Engineer: The target is an Adenylyl/Guanylyl and SMODS C-terminal sensor domain-containing protein, possibly just one domain of it, and the binder is an antibody Fv.

Target sequence: MAINWGPHFIVPSEVAKTFSGIVVLRENFDETLLRKELETLSLSGAILKVTNPWYYRRKNTDTWIKVGESEDREENFPVRWDTSTLENGLYEVLGRMHVLVKKGKEEKIIARQSIVEVTVKNAK

Starting design: VH: QVQLQQSGTELVMPGASVKMSCKASGYTFTSYRIHWVKQRPGQGLEWIGSISTSSGKTSHNEKFKGKATLTVDESSSTAYMQLSSLTSEDSAVYFCSRFAIIPYGEGYWGQGTSVTVSS VL: DIVLTQSPAILSVSPGERVSFSCRASQNVNVVLHWYQQRTNESPRLIIKYATLSVSGIPSRFSGSGSGTDFTLSINSVESEDIADYYCQQLQSSPYTFGGGTKLELK

In silico complex, binder last:
């Protein structure tokens, strides 16, 4: 299986795919694979910043709504998504990881993203 | 093999301070926070707080602000907790831990440091 | 703070019986709840993570269920080595609180 450095949306089970209330979104991030990719791109300079913006939208709609973003690698980039006022139904959740790398005097950004379908089901 | 090795038993007087250690091995120390947990006999487990091993920034349970001071030494892969102004309420076993914060993650615990505050 | 209430405080069962431990959260934690086993004079040991996920090295007789605010740990055939205290922990929101524990005894 081809493996990349991220983002890998964490979905542990079918129970975890149905959400309500405040949802903590997290991502897996593989720095070893990132550094290998950077080497092949001739971007082996310092990693200056890693950020992880999250977005959602109702399934079959076009507009992404930003949830938030995190730089906290040690907690797997947690972002709190309040679903309590959303209509129940199918949503898509997009996670992006932006990596800022120094190349000489320049700064370069590489990014990856992942989209997952989830169900919002608030009580009542 | 991931291991969290804690310092030994402490017998201390009321009003004093104690500093205990948690040495990590078998993984990249700066990739995971270290959490601290208190256990008094018959009282269960209480989360004290955690520390970022890469930045030194802390998060505390409000109950333990002012009581517990968390630090790290990255060069020795060691986390520390200092307890100040000790009373009998501080007599407990104290654990350091790396929590399983994602479904793929694993949790690891030190063996505990016993602190007895005698008067 | 999210309060985790475990019940009962003590479970007394015979070897081979099925036993269930209850953990109730004061607020929705979705599935971000772990179960730990702690034998006398030992560190806590993670036995179930994220409400239902198995942990490597833990006997298959241990299972977890639930989501939201109500969670259950089950042992489908209790063995003598299972004598321990059992704790739930939520990692939905800091502070990352634990339940008060349930002691498992054998008759």
């Amino acid at each position: 299986m081809a493996i990349n450095w991220g983002p890998h949306f964490i979905v542990p089970s079918e129970v975890a795919k149905t959400f309500s209330g405040i949802v903590v979104l997290r991502e897996n991030f593989d720095e070893t694979l990132l550094r290998k990719e950077l080497e092949t791109l001739s971007l082996s300079g310092a990693i200056l910043k890693v950020t992880n913006p999250w977005y959602y939208r109702r399934k079959n709609t076009d507009t992404w709504i930003k949830v938030g973003e995190s730089e906290d690698r040690e907690e797997n980039f947690p972002v709190r998504w309040d679903t309590s006022t959303l209509e129940n139904g199918l949503y898509e959740v997009l996670g992006r990881m932006h990596v800022l790398v120094k190349k000489g005097k320049e700064e370069k950004i590489i990014a990856r993203q992942s989209i997952v379908e989830v169900t919002v089901k608030n009580a009542k | 093999q991931v291991q969290l090795q804690q310092s030994g038993t402490e017998l201390v007087m009321p009003g004093a301070s104690v500093k205990m250690s948690c040495k990590a091995s078998g993984y990249t120390f700066t990739s995971y926070r270290i959490h601290w947990v208190k256990q008094r006999p018959g009282q269960g487990l209480e989360w004290i707080g955690s520390i970022s091993t890469s930045s030194g920034k802390t998060s505390h349970n409000e109950k333990f602000k002012g009581k517990a001071t968390l630090t790290v030494d990255e060069s020795s892969s060691t986390a520390y907790m200092q307890l100040s102004s000790l009373t009998s309420e501080d007599s407990a076993v104290y654990f350091c831990s790396r929590f399983a914060i994602i479904p793929y993650g694993e949790g690891y615990w030190g063996q505990g440091t016993s602190v007895t505050v005698s008067s | 703070d999210i309060v985790l209430t475990q019940s009962p405080a003590i479970l007394s069962v015979s070897p081979g019986e099925r036993v269930s431990f209850s953990c109730r959260a004061s607020q929705n934690v979705n599935v971000v709840l772990h179960w730990y086993q702690q034998r006398t004079n030992e560190s806590p040991r993670l036995i179930i993570k994220y409400a239902t996920l198995s942990v490597s090295g833990i006997p298959s007789r241990f299972s977890g269920s639930g989501s939201g605010t109500d969670f259950t740990l089950s042992i489908n055939s209790v063995e003598s080595e299972d004598i321990a205290d059992y704790y739930c922990q939520q990692l939905q929101s800091s502070p990352y609180t634990f339940g008060g524990g349930t002691k498992l005894e054998l008759k």

How does the design sit?

Analyst: Every structure and outcome here is a computed prediction, with nothing measured in an assay. H: and L: mark the heavy and light chains, unprefixed residues are the target's, and numbering is sequential along each chain.

The heavy chain faces an acidic loop. H:Arg33 forms a salt bridge with Glu75, while H:Ser52, H:Thr53 and H:Ser54 hydrogen-bond to Glu74. In CDR-H3, H:Ile101 lies against Glu75 and Asn76, and H:Ile102, H:Pro103 and H:Tyr104 gather around Ile10. On the light chain, L:Val31 meets Val15, and L:Asn28, L:Asn30 and L:Gln92 share hydrogen bonds to the backbone at Ser20 and Ile22.

Engineer: What happens with H:Tyr104Asp/L:Thr52Ser?

Analyst: Predicted affinity falls sharply. The variant has no reliable placement, so its contacts are unknown. L:Thr52 in CDR-L2 has no stable contact to lose, which makes trading the ring on Ile10 for a short acid the likelier cause, though the changes aren't separated.

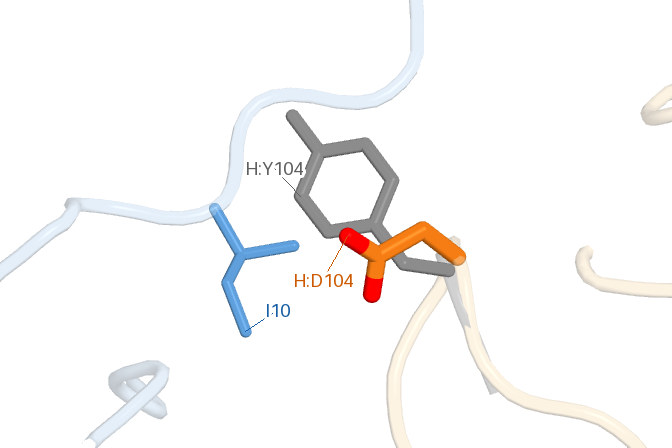
H:Tyr104Asp near Ile10, overlaid on the earlier pose, with the old side chain gray, the new one orange and target residues blue. These views use one predicted model apiece and draw its polar contacts as dashes; the discussion ignores those that don't recur across predictions.

Engineer: And L:Tyr96Lys, in CDR-L3?

Analyst: Predicted affinity is about level, so the start remains the running best. The tyrosine only grazes Arg26 and Glu75, and the lysine grazes Glu75 without forming a salt bridge. H:Tyr104 also loses Ile10. A nearby opposite charge apparently offers little unless it actually pairs.

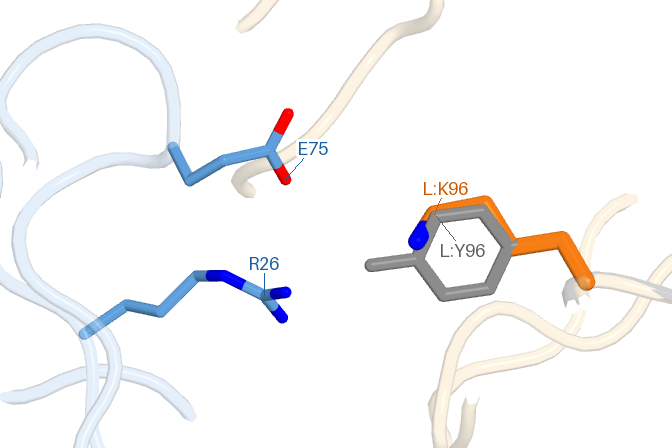
L:Tyr96Lys with Arg26 and Glu75.

Engineer: What about H:Pro103Leu?

Analyst: It is predicted to bind far more weakly. The proline rests on Ile10, and the leucine variant cannot be placed with confidence. Leucine is also hydrophobic, so the proline's compact shape or its restraint on the backbone may be what matters.

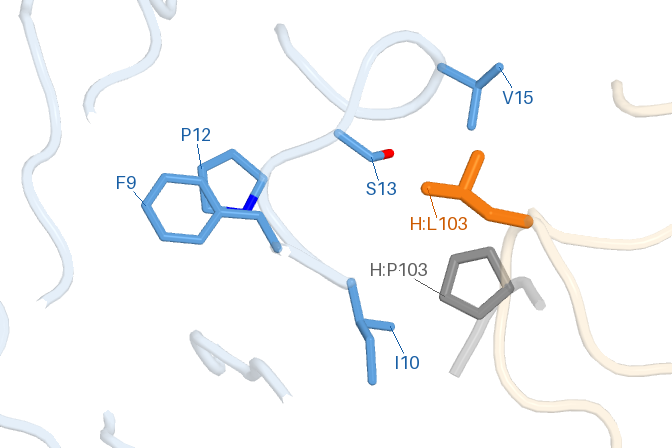
H:Pro103Leu with Phe9, Ile10, Pro12, Ser13 and Val15.

Engineer: How does H:Ser52Arg/H:Ile102Leu fare?

Analyst: It underperforms badly in silico. The serine's bond to Glu74 and the isoleucine's fit against Ile10 and Asn76 give way to an uncertain pose. Arginine might crowd CDR-H2 despite complementing the acid, or leucine's different branching might fit poorly.

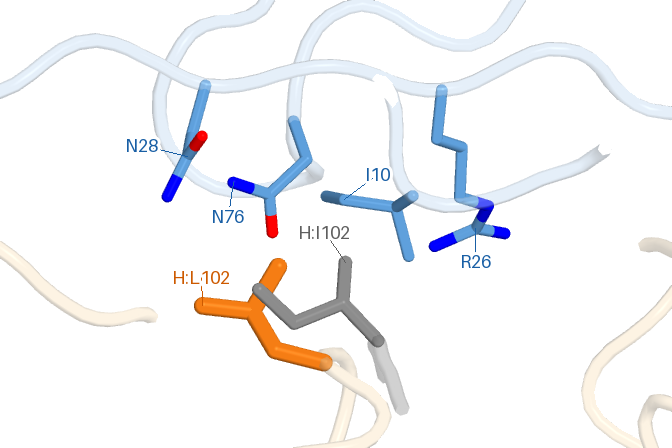
H:Ile102Leu with Ile10, Arg26, Asn28 and Asn76.

Engineer: And H:Ile102Thr/L:Val31Arg?

Analyst: This pair is predicted to bind more weakly, again without a dependable pose. Both changes put polar groups where hydrophobic side chains meet the target, at Ile10 for H:Ile102 and at Val15 for L:Val31 in CDR-L1. Either could be responsible.

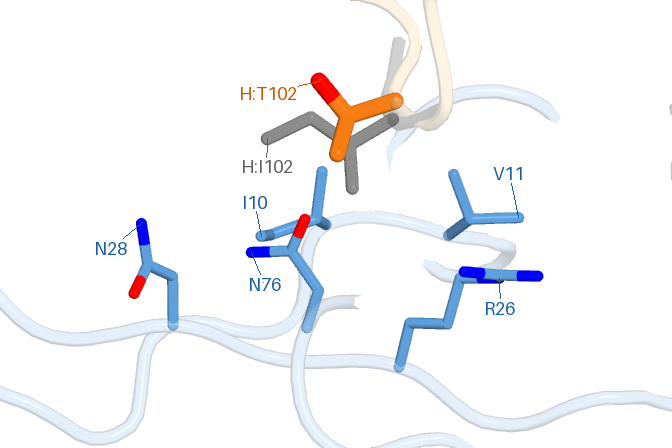
H:Ile102Thr with Ile10, Val11, Arg26, Asn28 and Asn76.

Engineer: What does H:Tyr32Asn/H:Tyr104Phe do?

Analyst: Predicted affinity hardly moves, and neither change is kept. In CDR-H1, asparagine skims Glu74 just as tyrosine does. The phenylalanine lies against Glu14 instead of Ile10, H:Ile102 gains Val11, and H:Ser54 loses a hydrogen bond to Glu74. The tyrosine's hydroxyl at H:104 seems dispensable.

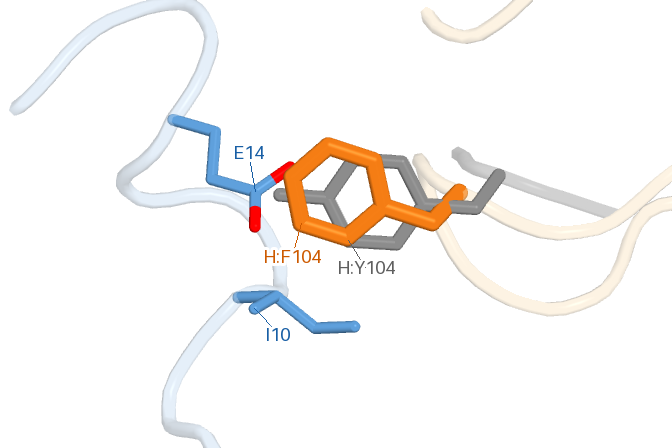
H:Tyr104Phe with Ile10 and Glu14.

Engineer: What about H:Pro103Asp?

Analyst: Predicted affinity drops steeply, and no trustworthy pose replaces the contact with Ile10. Burying a charge there would be costly, but since leucine also fares poorly, losing the proline itself is the simpler inference.

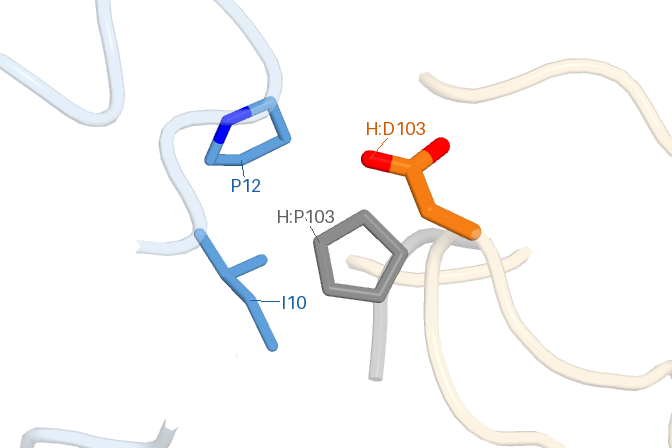
H:Pro103Asp near Ile10 and Pro12, overlaid on the earlier pose.

Engineer: And H:Thr53Leu/H:Phe99Met?

Analyst: It performs about the same in silico, so the start stands. The backbone bond from H:53 to Glu74 fades to a glancing contact, and H:99 in CDR-H3 has no consistent contact with either residue. That loop loses Ile10 while H:Ile102 picks up Val11, suggesting it can settle in more than one way.

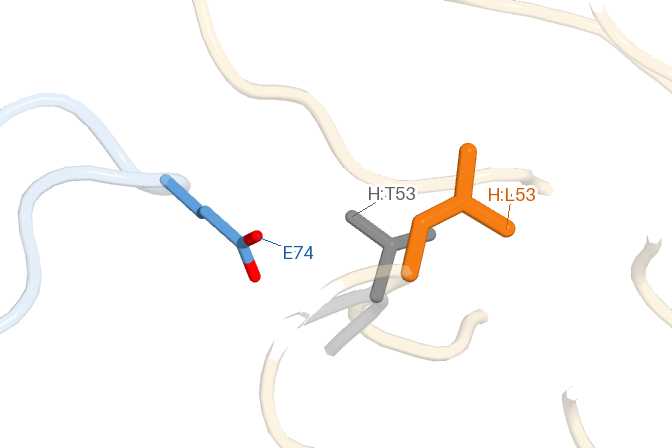
H:Thr53Leu with Glu74.

Engineer: How about H:Tyr104Arg?

Analyst: It is predicted to bind more tightly and becomes the running best. In place of the ring on Ile10, arginine lies against Phe9 and forms a salt bridge with Glu14 in a target helix. Charge pairing would fit all the variants here: neutral phenylalanine reaches Glu14 without evident gain, and aspartate would be repelled.

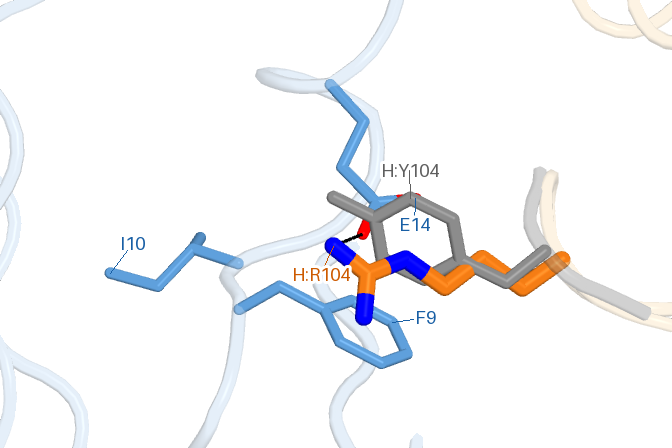
H:Tyr104Arg with Phe9, Ile10 and Glu14.

Engineer: Building on that, what does H:Ile101Phe/L:Asn30Gln give?

Analyst: Predicted affinity rises, and both changes are carried forward. Phenylalanine keeps the contacts isoleucine has by now with Arg26 and Glu75, and glutamine keeps the backbone bonds to Ser20 and Ile22. H:Ile102 gains Asn28. An aromatic face can suit an arginine neighbour, but these contacts don't reveal which change helps.

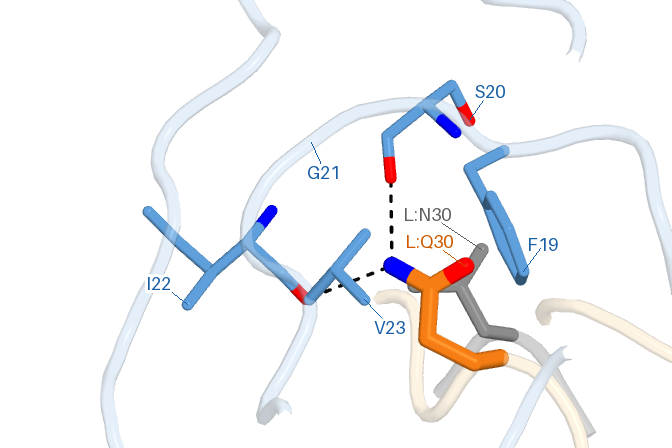
L:Asn30Gln with Phe19, Ser20, Gly21, Ile22 and Val23.

Engineer: And H:His35Arg/L:Tyr50Phe?

Analyst: It outperforms the running best in silico and takes its place. Histidine in CDR-H1 hardly reaches Glu75, whereas the longer, charged arginine forms a salt bridge with it, and H:Arg33 adds one to Asp72. In CDR-L2, phenylalanine keeps Val15 but gives up Val11, while L:Asn28 loses a bond to Ser20. The added charge pairing is a plausible cause, though it isn't isolated.

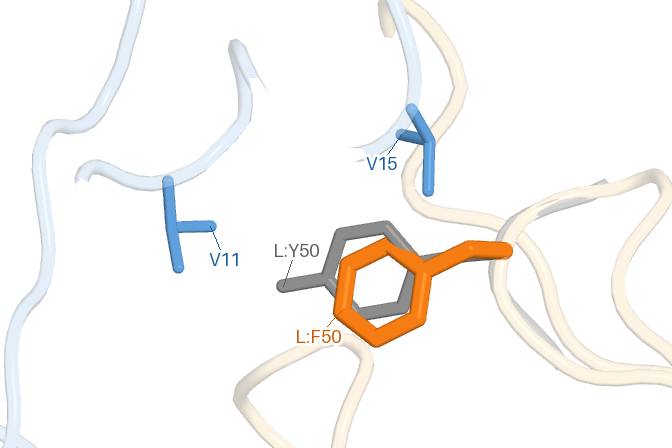
L:Tyr50Phe with Val11 and Val15.

Engineer: What comes of H:Ile102Val/L:Leu53Thr?

Analyst: Predicted affinity falls a long way. H:Ile102 now nestles among Val11, Arg26, Asn28 and Asn76, and L:Leu53 in CDR-L2 covers Val15. Neither smaller replacement holds a lasting contact, so lost packing probably outweighs the bonds L:Asn28 regains with Ser20.

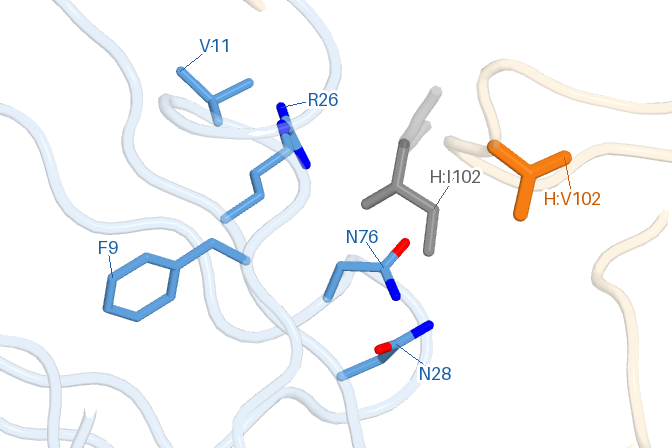
H:Ile102Val with Phe9, Val11, Arg26, Asn28 and Asn76.

Engineer: What about H:Tyr32Trp?

Analyst: It is predicted to bind much more weakly. Tryptophan loses the tyrosine's faint touch on Glu74, and although H:Phe101 picks up Glu75, H:Ile102 loses Val11, Arg26 and Asn28. Since the smaller asparagine seems tolerated in the earlier pair, the bulky ring may be disturbing CDR-H3 indirectly.

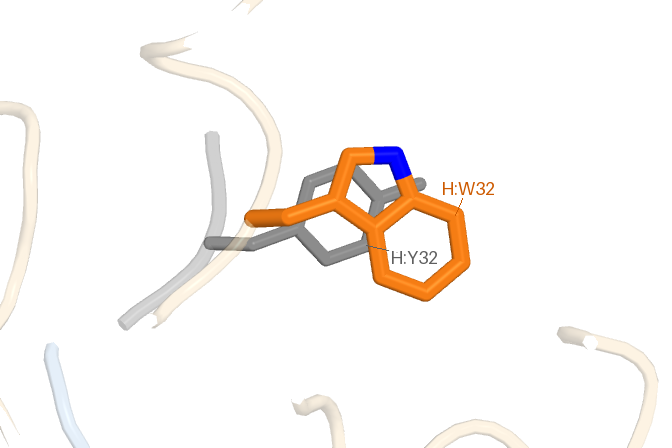
H:Tyr32Trp with the old binder overlaid on the new pose and no target residue close enough to draw.

Engineer: And H:Arg33Tyr/H:Thr53His?

Analyst: This trial underperforms by a wide margin in silico, and its pose is unresolved. Tyrosine cannot reproduce the arginine's salt bridges to Asp72 and Glu75. The threonine's backbone bond to Glu74 is also at stake, but its earlier loss costs little, so I suspect the missing charge.

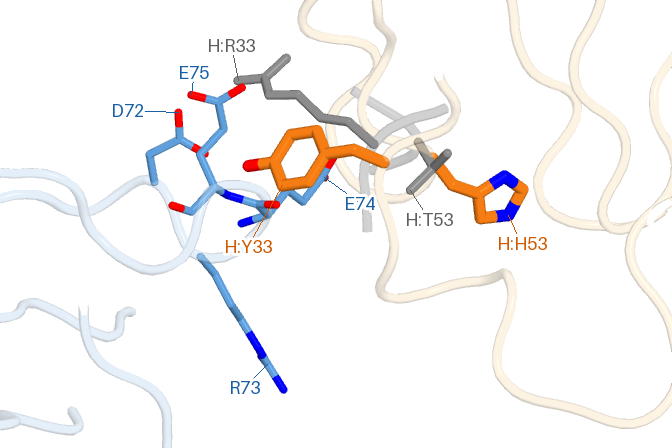
H:Arg33Tyr/H:Thr53His near Asp72, Arg73, Glu74 and Glu75, overlaid on the earlier pose.

Engineer: How does H:Pro103Gly/L:Val31Ile do?

Analyst: Predicted affinity plunges, with no convincing placement. In the running best, the proline fits against Val11, Glu14 and Val15, and the valine against Val15 and Ala16. Glycine removes both ring and rigidity, consistent with the other proline replacements, though the larger isoleucine could also crowd the helix.

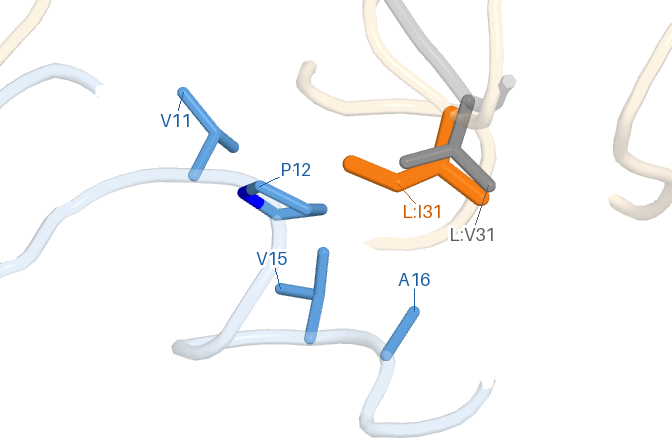
L:Val31Ile with Val11, Pro12, Val15 and Ala16.

Engineer: What about H:Arg33Tyr/L:Tyr96His?

Analyst: It is predicted to bind far more weakly. The antibody adopts a different pose, with H:Tyr33 against Arg73 and Glu74 and the arginine's salt bridges gone. Histidine retains the hydrogen bond L:Tyr96 now makes to Glu75 and also meets Glu74. Both pairs that remove H:Arg33 fare poorly, which points to that charge without proving it.

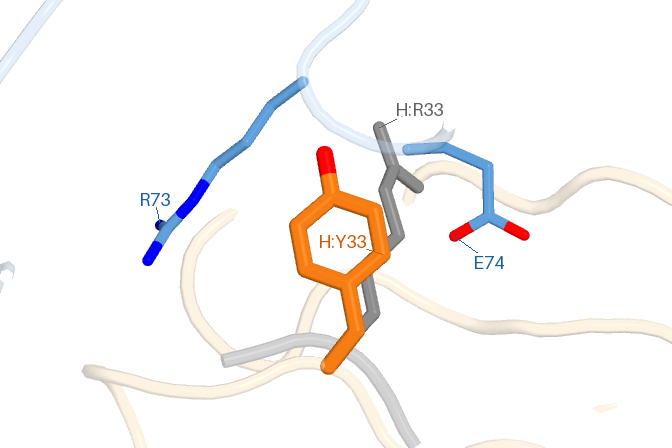
H:Arg33Tyr with Arg73 and Glu74, the old binder overlaid on the new pose.

Engineer: And H:Ile102Thr/L:Phe50Tyr?

Analyst: It underperforms heavily in silico. Threonine touches Ile10 instead of Val11, Arg26, Asn28 and Asn76. H:Pro103 loses Val11, and H:Phe101 gains Glu75. The restored tyrosine still meets Val15, so the smaller, polar residue at H:102 is the likelier cause.

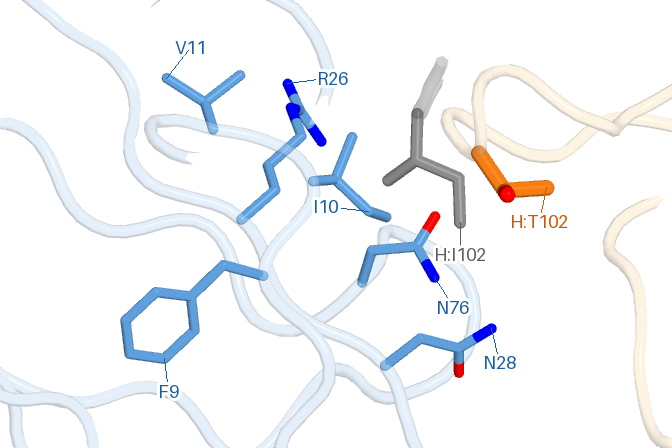
H:Ile102Thr with Phe9, Ile10, Val11, Arg26, Asn28 and Asn76.

Engineer: Which design comes out best overall?

Analyst: The one carrying H:His35Arg/H:Ile101Phe/H:Tyr104Arg/L:Asn30Gln/L:Tyr50Phe. It is predicted to bind far more tightly than the start, with moderate confidence in the modelled interface.

Final design: VH: QVQLQQSGTELVMPGASVKMSCKASGYTFTSYRIRWVKQRPGQGLEWIGSISTSSGKTSHNEKFKGKATLTVDESSSTAYMQLSSLTSEDSAVYFCSRFAFIPRGEGYWGQGTSVTVSS VL: DIVLTQSPAILSVSPGERVSFSCRASQNVQVVLHWYQQRTNESPRLIIKFATLSVSGIPSRFSGSGSGTDFTLSINSVESEDIADYYCQQLQSSPYTFGGGTKLELK

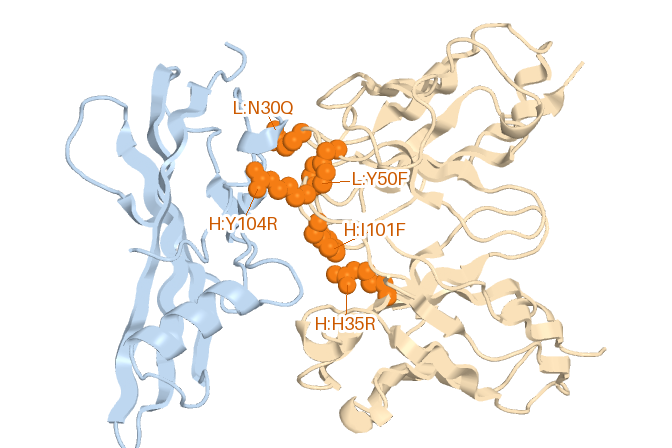
The whole final complex, with the target pale blue, the binder pale orange and side chains that differ from the start as orange spheres.

Engineer: So what does this target want from a binder?

Analyst: The predictions favor arginines that reach its acids: H:Arg33 and H:Arg35 at the loop holding Asp72 and Glu75, and H:Arg104 at Glu14. Only that last gain is shown by a lone change.

They also favor closely fitted hydrophobic side chains. H:Ile102 and H:Pro103 sit around Val11, H:Phe101 meets Arg26, and L:Val31, L:Phe50 and L:Leu53 cover Val15. Hydrogen bonds complete the interface, from H:Ser52, H:Thr53 and H:Ser54 to Glu74, from L:Tyr96 to Glu75, and from the amides of L:Gln30 and L:Gln92 to the backbone around Ser20 and Ile22.

They argue most directly against replacing H:Pro103 or putting tryptophan at H:32. On the evidence of paired changes, they also disfavor altering H:Ile102 even conservatively, removing the charge at H:33, or placing an acid at H:104. Positive charge appears useful where it can form a salt bridge while leaving the fit of CDR-H3 intact.